The starting design is a 115-residue nanobody directed at an HMA domain-containing protein from Bacteroidota. All structures and effects on binding here are computed estimates, presumably reasonable, and none has been measured.

Target sequence: MKKLIIASVFLFAFQLNTKCQDTPKGTEKIEIKTSAVCGMCKERLEKEIGFTKGVRKATLNKDTKVFTIYYNPKKTNTEILKQKIAKTGYDADDVKADEKAHDKLPDCCKKGVESHD

Starting nanobody: QVQLVESGGGLVQAGGSLRLSCAASGFTLGLAIVYWYRQAPGKEREWVAAIQVLQGLIEYADSVKGRFTISRDNAKNTVYLQMNSLKPEDTAVYYCYVDLDEDYWGQGTQVTVSA

A model of the two together, with the target as the first chain:
């Protein structure tokens, strides 16, 4: 009787484990603080980074400005990802935005502008 | 056995439509970025469209925006390219390319658009 219930408990543990495991095998996760300020920034960065070789998911929270990136470490790395964010015109942690790229952004996307929808 | 097979090419008159398929077997496309490229005679291979399969992000080359639509069917492990309002300059061999753990190229499918 108790041994059959143990099998059921393992099925319940499966539900709990799904909350703790959100990274597929062969995938690493990084969170990068950016200077993004608006929904256009979110769309621009998610497309640029989301189509980078080896990137599997790239989600920018425009409120926290944190860019969460899931990637294949065999094909890319965190330095490449930060440099790509910077070349798009946004700060990426301690990597500063490329000045020419930043200057070409719409005014609502430039540093010092308040976040908006 | 790992395979990536394009299909759906053919001869069509200008203004017509074709639907290309890129079907994978031996691996799943679920975490991949899938690209369509094309190569016209005497020209370099050029990018046409891409889909980031997990997140559903889609991008098109400017030359095909509004005419071509990329999509996926995860149950069939297939990515499609719907090509509408075809022009003679769309004539090319169309290739599917998959960025995943390994890189995979299809063998190509010919699209010919007559005036």
């Amino acid at each position: 009787m108790k041994k059959l219930i143990i099998a059921s408990v393992f099925l319940f543990a499966f539900q709990l484990n799904t909350k703790c495991q959100d990274t597929p095998k062969g995938t690493e996760k990084i969170e990068i603080k950016t200077s993004a300020v608006c929904g256009m920034c979110k769309e621009r960065l998610e497309k640029e980074i989301g189509f980078t070789k080896g990137v599997r998911k790239a989600t920018l929270n425009k409120d926290t400005k944190v860019f969460t990136i899931y990637y294949n470490p065999k094909k890319t790395n965190t330095e490449i990802l930060k440099q790509k964010i910077a070349k798009t015109g946004y700060d990426a942690d301690d990597v500063k935005a490329d000045e020419k790229a930043h200057d070409k952004l719409p005014d609502c996307c430039k540093k010092g502008v308040e976040s908006h929808d | 056995q790992v395979q990536l097979v394009e299909s759906g090419g053919g001869l069509v008159q200008a203004g017509g439509s074709l639907r290309l398929s890129c079907a994978a077997s031996g691996f799943t496309l679920g975490l991949a970025i899938v690209y369509w490229y094309r190569q016209a005679p005497g020209k370099e291979r050029e990018w046409v469209a891409a889909i980031q399969v997990l997140q559903g992000l889609i991008e098109y080359a400017d030359s095909v925006k509004g005419r071509f639509t990329i999509s996926r069917d995860n149950a069939k492990n297939t990515v499609y390219l719907q090509m509408n309002s075809l022009k003679p300059e769309d004539t090319a061999v169309y290739y599917c390319y998959v960025d995943l753990d390994e890189d995979y190229w299809g063998q190509g499918t010919q699209v010919t658009v007559s005036a």

Residues are numbered sequentially along each chain, without an antibody numbering scheme.

The nanobody sits over the end of a target helix and the loop and strand that follow. Its Ile33, Ala50, Gln52, Leu57 and Glu59 gather around the target's Phe51, while its Leu54 and Gln55 lie against the target's Lys57. In CDR3, the acidic Asp99, Asp101 and Asp103 face the target's basic Lys53, Arg56 and Lys75. Each round mutates the best design so far, called the parent sequence, and is compared with it.

## Round 1: CDR2 and CDR3

What happens when A50Y, L57F, L100W and D103Q are made together?

Prediction: The variant ranks far worse, and no reliable binding pose emerges. In the parent, Ala50 and Leu57 rest against the target's Phe51, the Leu100 backbone hydrogen-bonds to Lys75, and Asp103 pairs with Lys53 and Lys75. Aromatic rings may crowd the site, and glutamine removes a charge, but no single mutation can be blamed.

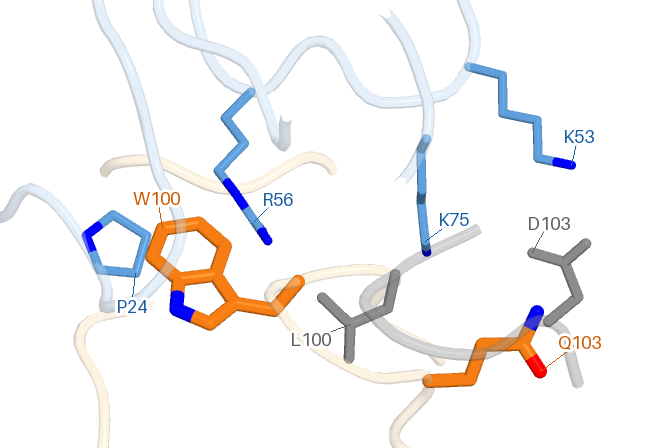
L100W and D103Q near the target's Lys53, Arg56 and Lys75, with old side chains gray, new ones orange and target residues blue. These views use one predicted model apiece and draw its polar contacts as dashes; the discussion ignores those that don't recur across predictions.

## Round 2: Position 59

Can an amide replace the acid in CDR2, as in E59Q?

Prediction: This design is predicted to bind more weakly. Gln59 lies against the target's Phe51 as glutamate did, and Gln55 gains a hydrogen bond to the target's Thr59. However, Leu31 leaves Arg56, and Tyr35 and Gln52 lose hydrogen bonds to the backbone of the target's Phe51 and Val55, respectively. The negative charge may help seat the nanobody on this lysine-rich surface.

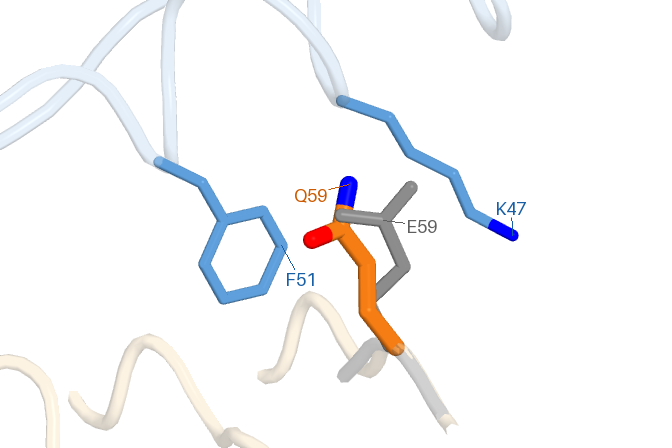
E59Q beside the target's Lys47 and Phe51.

## Round 3: Position 59

How does a large aromatic side chain fare here, with E59W?

Prediction: It ranks far worse, with no dependable pose. Glu59 touches the target's Phe51, so ring stacking might seem attractive. Tryptophan, though, removes the charge and adds rigid bulk, which probably fits poorly.

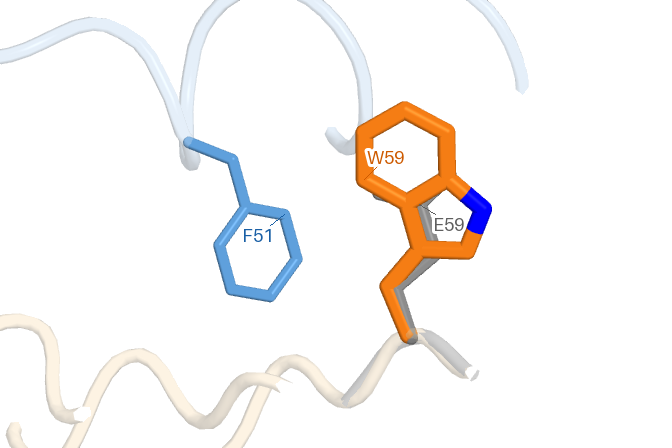
E59W overlaid on the parent's pose, with the target's Phe51.

## Round 4: All three CDRs

What follows from combining I33W, L54Q, D99Y and D101A?

Prediction: The ranking is far worse, and the nanobody cannot be placed with confidence. The parent's Ile33 and Leu54 contact the target's Phe51 and Lys57, while Asp99 and Asp101 form salt bridges with Lys75 and Arg56. Lost charge and added bulk are both plausible causes, and this round cannot separate them.

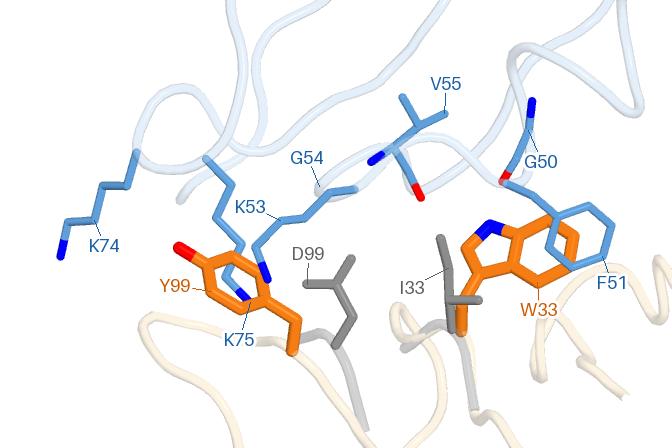
D99Y and I33W overlaid on the parent's pose, near the target's Phe51, Lys53, Gly54 and Lys75.

## Round 5: Position 99

Does lengthening an acid by one carbon, D99E, matter?

Prediction: The design is predicted to bind more tightly and becomes the parent sequence. Like aspartate, Glu99 leans on the target's Lys53, hydrogen-bonds to the Gly54 backbone and pairs with Lys75. It also forms a salt bridge with Arg56, so the extra reach likely lets it serve both basic residues.

Nearby, the Leu100 backbone gains a hydrogen bond to the target's Arg56, and Asp101 gains one to Asn72. Tyr35 and Gln52 lose the same bonds as in round 2, so those losses alone need not spoil a design.

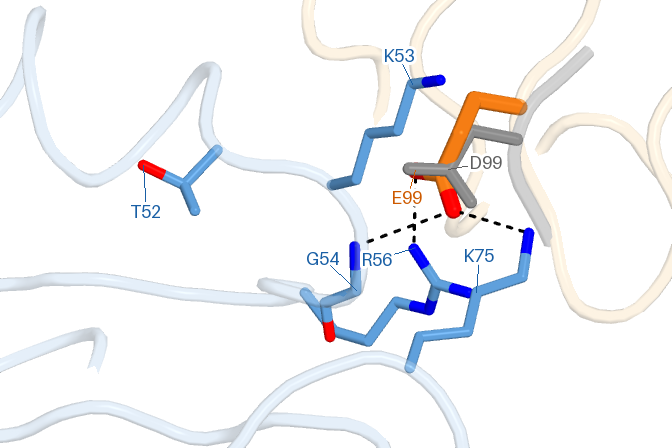
D99E among the target's Lys53, Gly54, Arg56 and Lys75.

## Round 6: Position 99

What does E99M, similar in length but uncharged, do?

Prediction: The variant ranks far worse and has no convincing pose. Methionine cannot reproduce glutamate's salt bridges to the target's Arg56 and Lys75, which suggests that reach is of little use without charge.

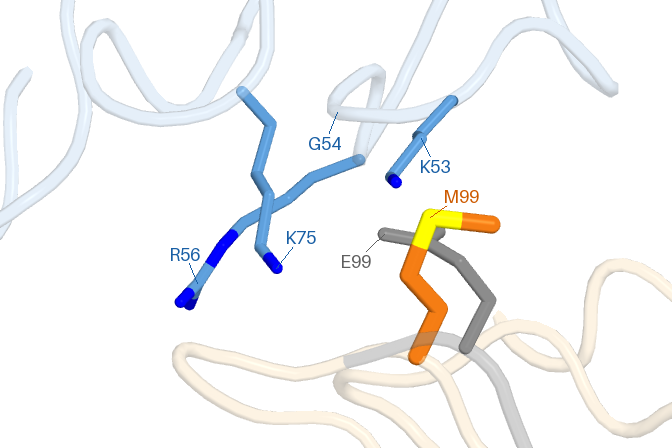
E99M with the target's Lys53, Gly54, Arg56 and Lys75.

## Round 7: Position 58

What is the effect of I58T, a smaller and more polar residue in CDR2?

Prediction: The ranking is about the same, and the parent stays. Either residue hydrogen-bonds to the target's Lys47 through its own backbone, which may explain why the side chain matters little. Neighbouring Leu57 loses contact with the target's Gly50 at no evident cost.

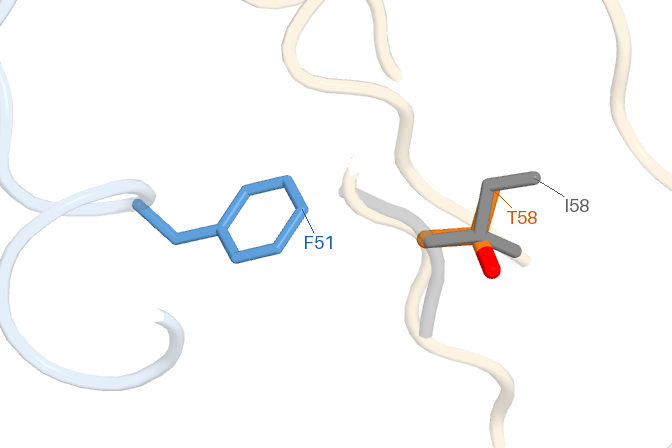
I58T near the target's Phe51.

## Round 8: Position 97

How does the design respond to Y97L in CDR3?

Prediction: It is predicted to bind much more weakly. Tyr97 hydrogen-bonded to the target's Lys53 in the starting design, but has no stable target contact in this parent, and leucine has none either. The change appears at Glu99, which loses its bonds to Gly54, Arg56 and Lys75. The tyrosine may therefore brace CDR3 so that the acid points the right way.

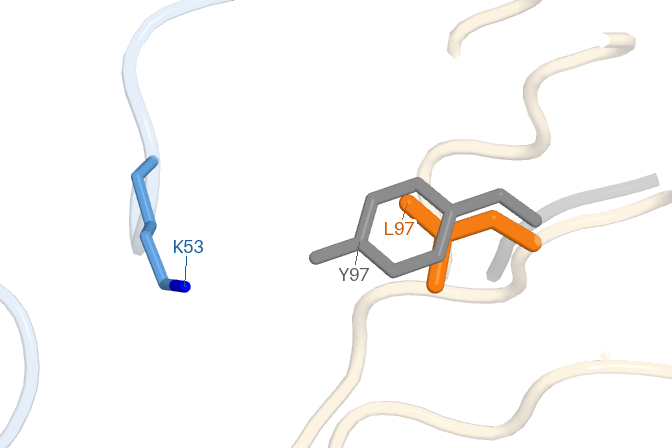
Y97L near the target's Lys53.

## Round 9: Position 33

What comes of exchanging a hydrophobic side chain for an amide, with I33Q?

Prediction: This design ranks better and is carried forward. Isoleucine only rests against the target's Phe51. Glutamine keeps that contact and adds hydrogen bonds to the backbone of Gly50, Thr52 and Val55. Backbone groups at a helix end often lack partners, and an amide seems well suited to satisfy them.

The nanobody's Gln52 also regains its bond to Val55, although the Ile58 bond to Lys47 and the Asp101 salt bridge to Arg56 are lost.

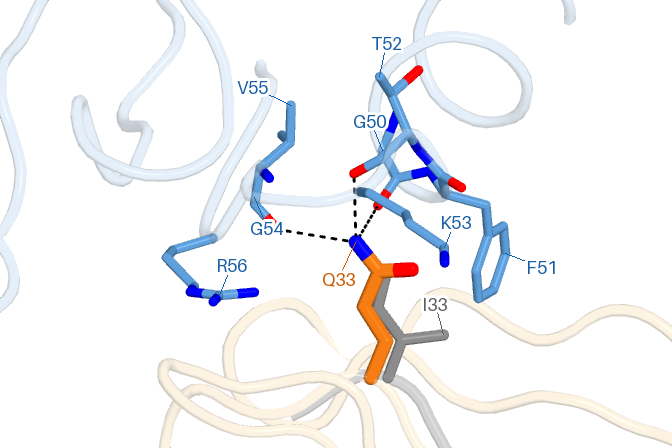
I33Q beside the target's Gly50, Phe51, Thr52 and Val55.

## Round 10: Position 103

Where does D103S, a small neutral residue in CDR3, leave the design?

Prediction: Weaker binding is expected. Asp103 pairs with the target's Lys75, whereas serine finds no lasting partner. Glu99 also lets go of Gly54 and Arg56, and the Leu100 backbone loses Arg56. Leu31 and Asp101 pick up contacts with that arginine, apparently without making up the difference. Asp103 may help anchor the whole loop.

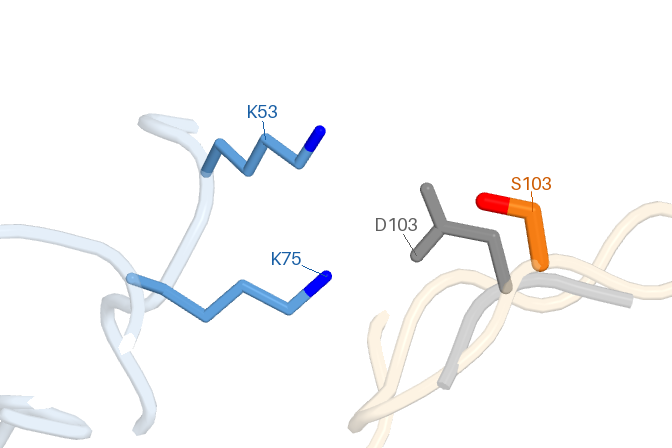
D103S near the target's Lys53 and Lys75.

## Round 11: CDR2 and CDR3

What do A50L, I51D, I58V and D101N do as a group?

Prediction: They rank far worse, leaving no trustworthy pose. In the parent, Ala50 sits against the target's Phe51, Ile51 and Ile58 only graze the target, and Asp101 hydrogen-bonds to Asn72. Leucine could crowd Phe51, or aspartate could disturb the nanobody's fold at position 51, which usually faces inward. Neither idea is tested separately.

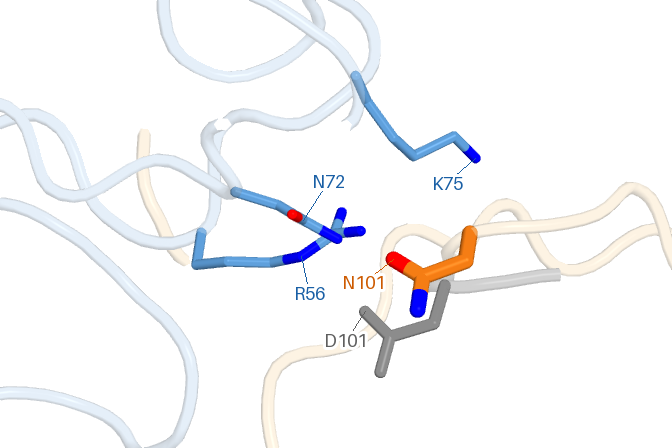
D101N overlaid on the parent's pose, near the target's Arg56, Asn72 and Lys75.

## Round 12: Position 99

Can an aromatic residue take this position, as in E99Y?

Prediction: The variant ranks far worse, without a credible pose. Tyrosine can hydrogen-bond, but cannot replace glutamate's salt bridges to the target's Arg56 and Lys75. Together with the methionine result, this points to a need for negative charge.

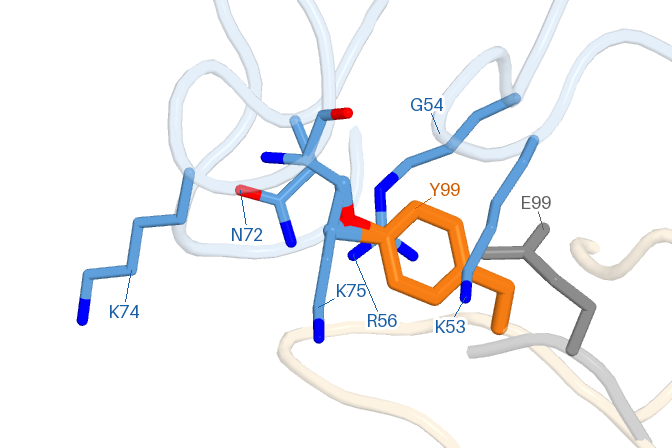
E99Y among the target's Lys53, Gly54, Arg56 and Lys75.

## Round 13: CDR1 and CDR2

How do L31N, A50V, Q55D and E59W fare together?

Prediction: The ranking is far worse, and the pose is uncertain. In this parent, Leu31 touches the target's Pro24, Ala50 meets Phe51, Gln55 bonds to the Ala58 backbone, and Glu59 pairs with Lys47. E59W was very damaging alone in round 3 and could be enough here, so we learn little about the other mutations.

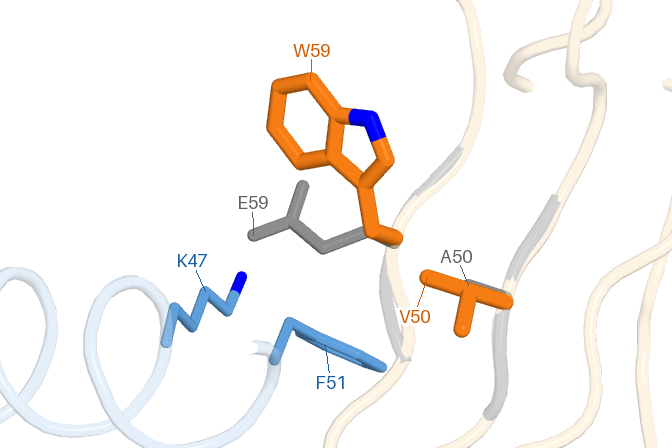
E59W and A50V overlaid on the parent's pose, beside the target's Lys47 and Phe51.

## Round 14: Position 51

What changes with I51L, a swap between isomers?

Prediction: The ranking is essentially unchanged, and the parent is kept. Both side chains merely brush the target's Phe51, and leucine presumably fills the same hydrophobic role within the nanobody.

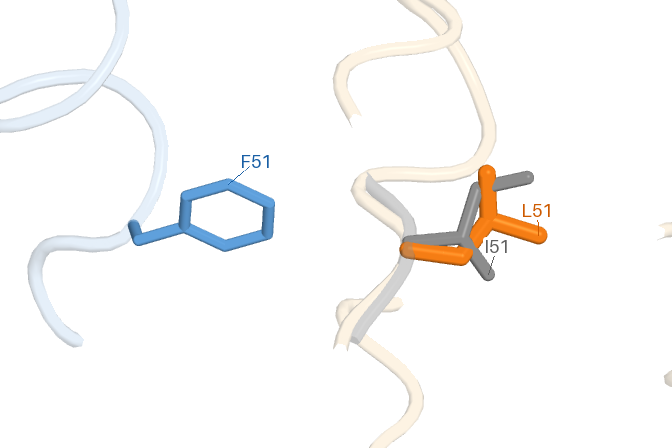
I51L near the target's Phe51.

## Round 15: CDR2

What results from making Q52N, Q55M, I58T and E59D at once?

Prediction: The design is predicted to bind more tightly, and all four mutations enter the parent sequence. Asn52 stays against the target's Phe51 but hydrogen-bonds to the Gly50 backbone, where glutamine reached Val55 and Arg56. Met55 gives up glutamine's bond to Ala58 and lies across Gly50, Lys57 and Ala58, a patch that may suit a flexible nonpolar chain.

Thr58 remains peripheral, and Asp59 keeps glutamate's contacts with Phe51 and Lys47, including the salt bridge. In CDR3, Asp101 pairs with Arg56 again. The gain belongs to the set as a whole.

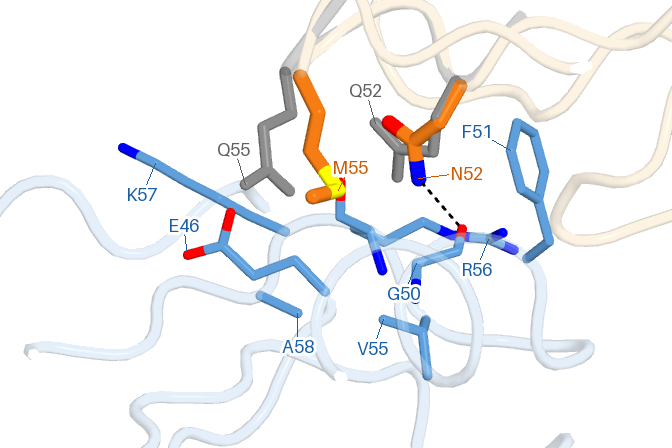
Q55M and Q52N near the target's Gly50, Phe51, Val55, Arg56, Lys57 and Ala58.

## Round 16: Position 59

Does restoring the longer acid, D59E, make a difference?

Prediction: The design ranks about level with the parent, so aspartate stays. Glu59 still touches the target's Lys47 and Phe51 but loses the salt bridge. Elsewhere, Asp103 gains one with Lys53 while Asp101 loses its link to Arg56. Either acid seems to serve, which suggests that the gain in round 15 came from the other mutations.

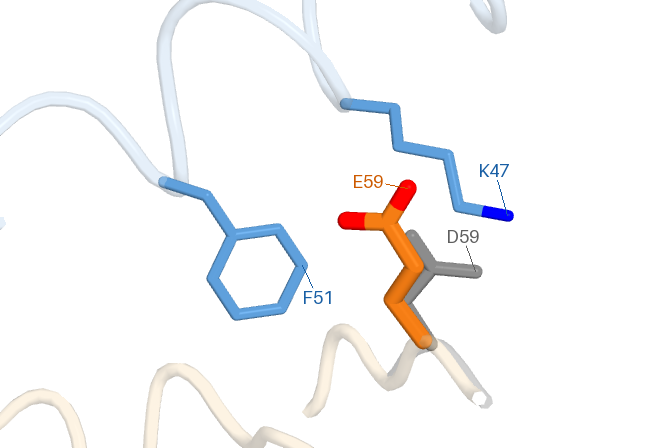
D59E beside the target's Lys47 and Phe51.

## Round 17: Position 31

What does a larger side chain in CDR1, L31Y, bring?

Prediction: Binding is predicted to be about the same, and leucine is retained. Both residues rest on the target's Pro24, and the tyrosine adds no new contact. This position appears to have room for a ring but no use for it.

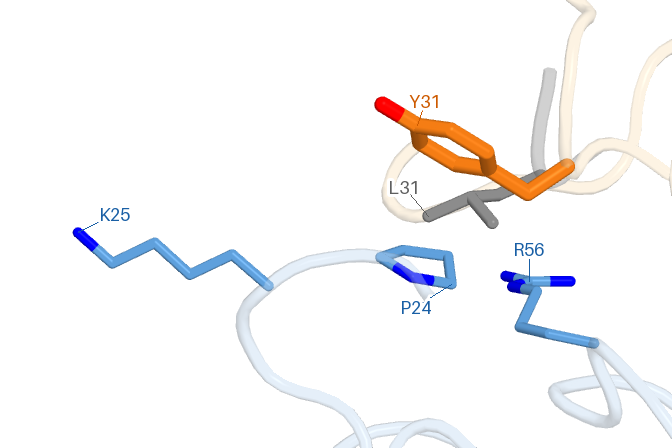
L31Y near the target's Pro24, Lys25 and Arg56.

## What this target wants

The best design is the one from round 15, carrying I33Q, Q52N, Q55M, I58T, E59D and D99E. It ranks far better than the start, and its interface is predicted with confidence.

Final sequence: QVQLVESGGGLVQAGGSLRLSCAASGFTLGLAQVYWYRQAPGKEREWVAAINVLMGLTDYADSVKGRFTISRDNAKNTVYLQMNSLKPEDTAVYYCYVELDEDYWGQGTQVTVSA

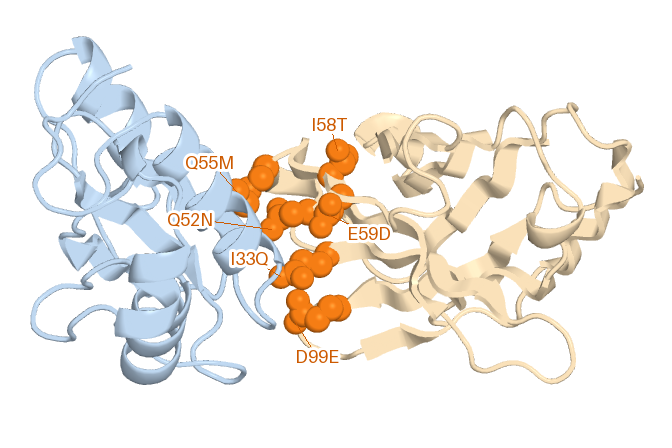
The final complex, with the target pale blue, the nanobody pale orange and side chains that differ from the start shown as orange spheres.

The predictions favor an acidic CDR3 facing the target's Lys53, Arg56 and Lys75. Position 99 does best with glutamate, supported by Asp103 and, apparently indirectly, by Tyr97. Asp101 joins this network, though it was never mutated alone.

Around the target's Phe51, they favor side chains that both fit against the ring and hydrogen-bond to nearby backbone, most clearly Gln33. Ala50 and Leu57 complete the packing, and position 59 prefers an acid of either length near Lys47. Asn52 and Met55 suit this surface too, with the evidence coming only from a combined change. Positions 31, 51 and 58 tolerate the single substitutions tried.

The predictions argue against removing the charge at 59, 99 or 103, replacing Tyr97 with leucine, or putting tryptophan at 59. Enlarging Ala50 also calls for caution: every variant that does so ranks far worse, although each carries other mutations as well.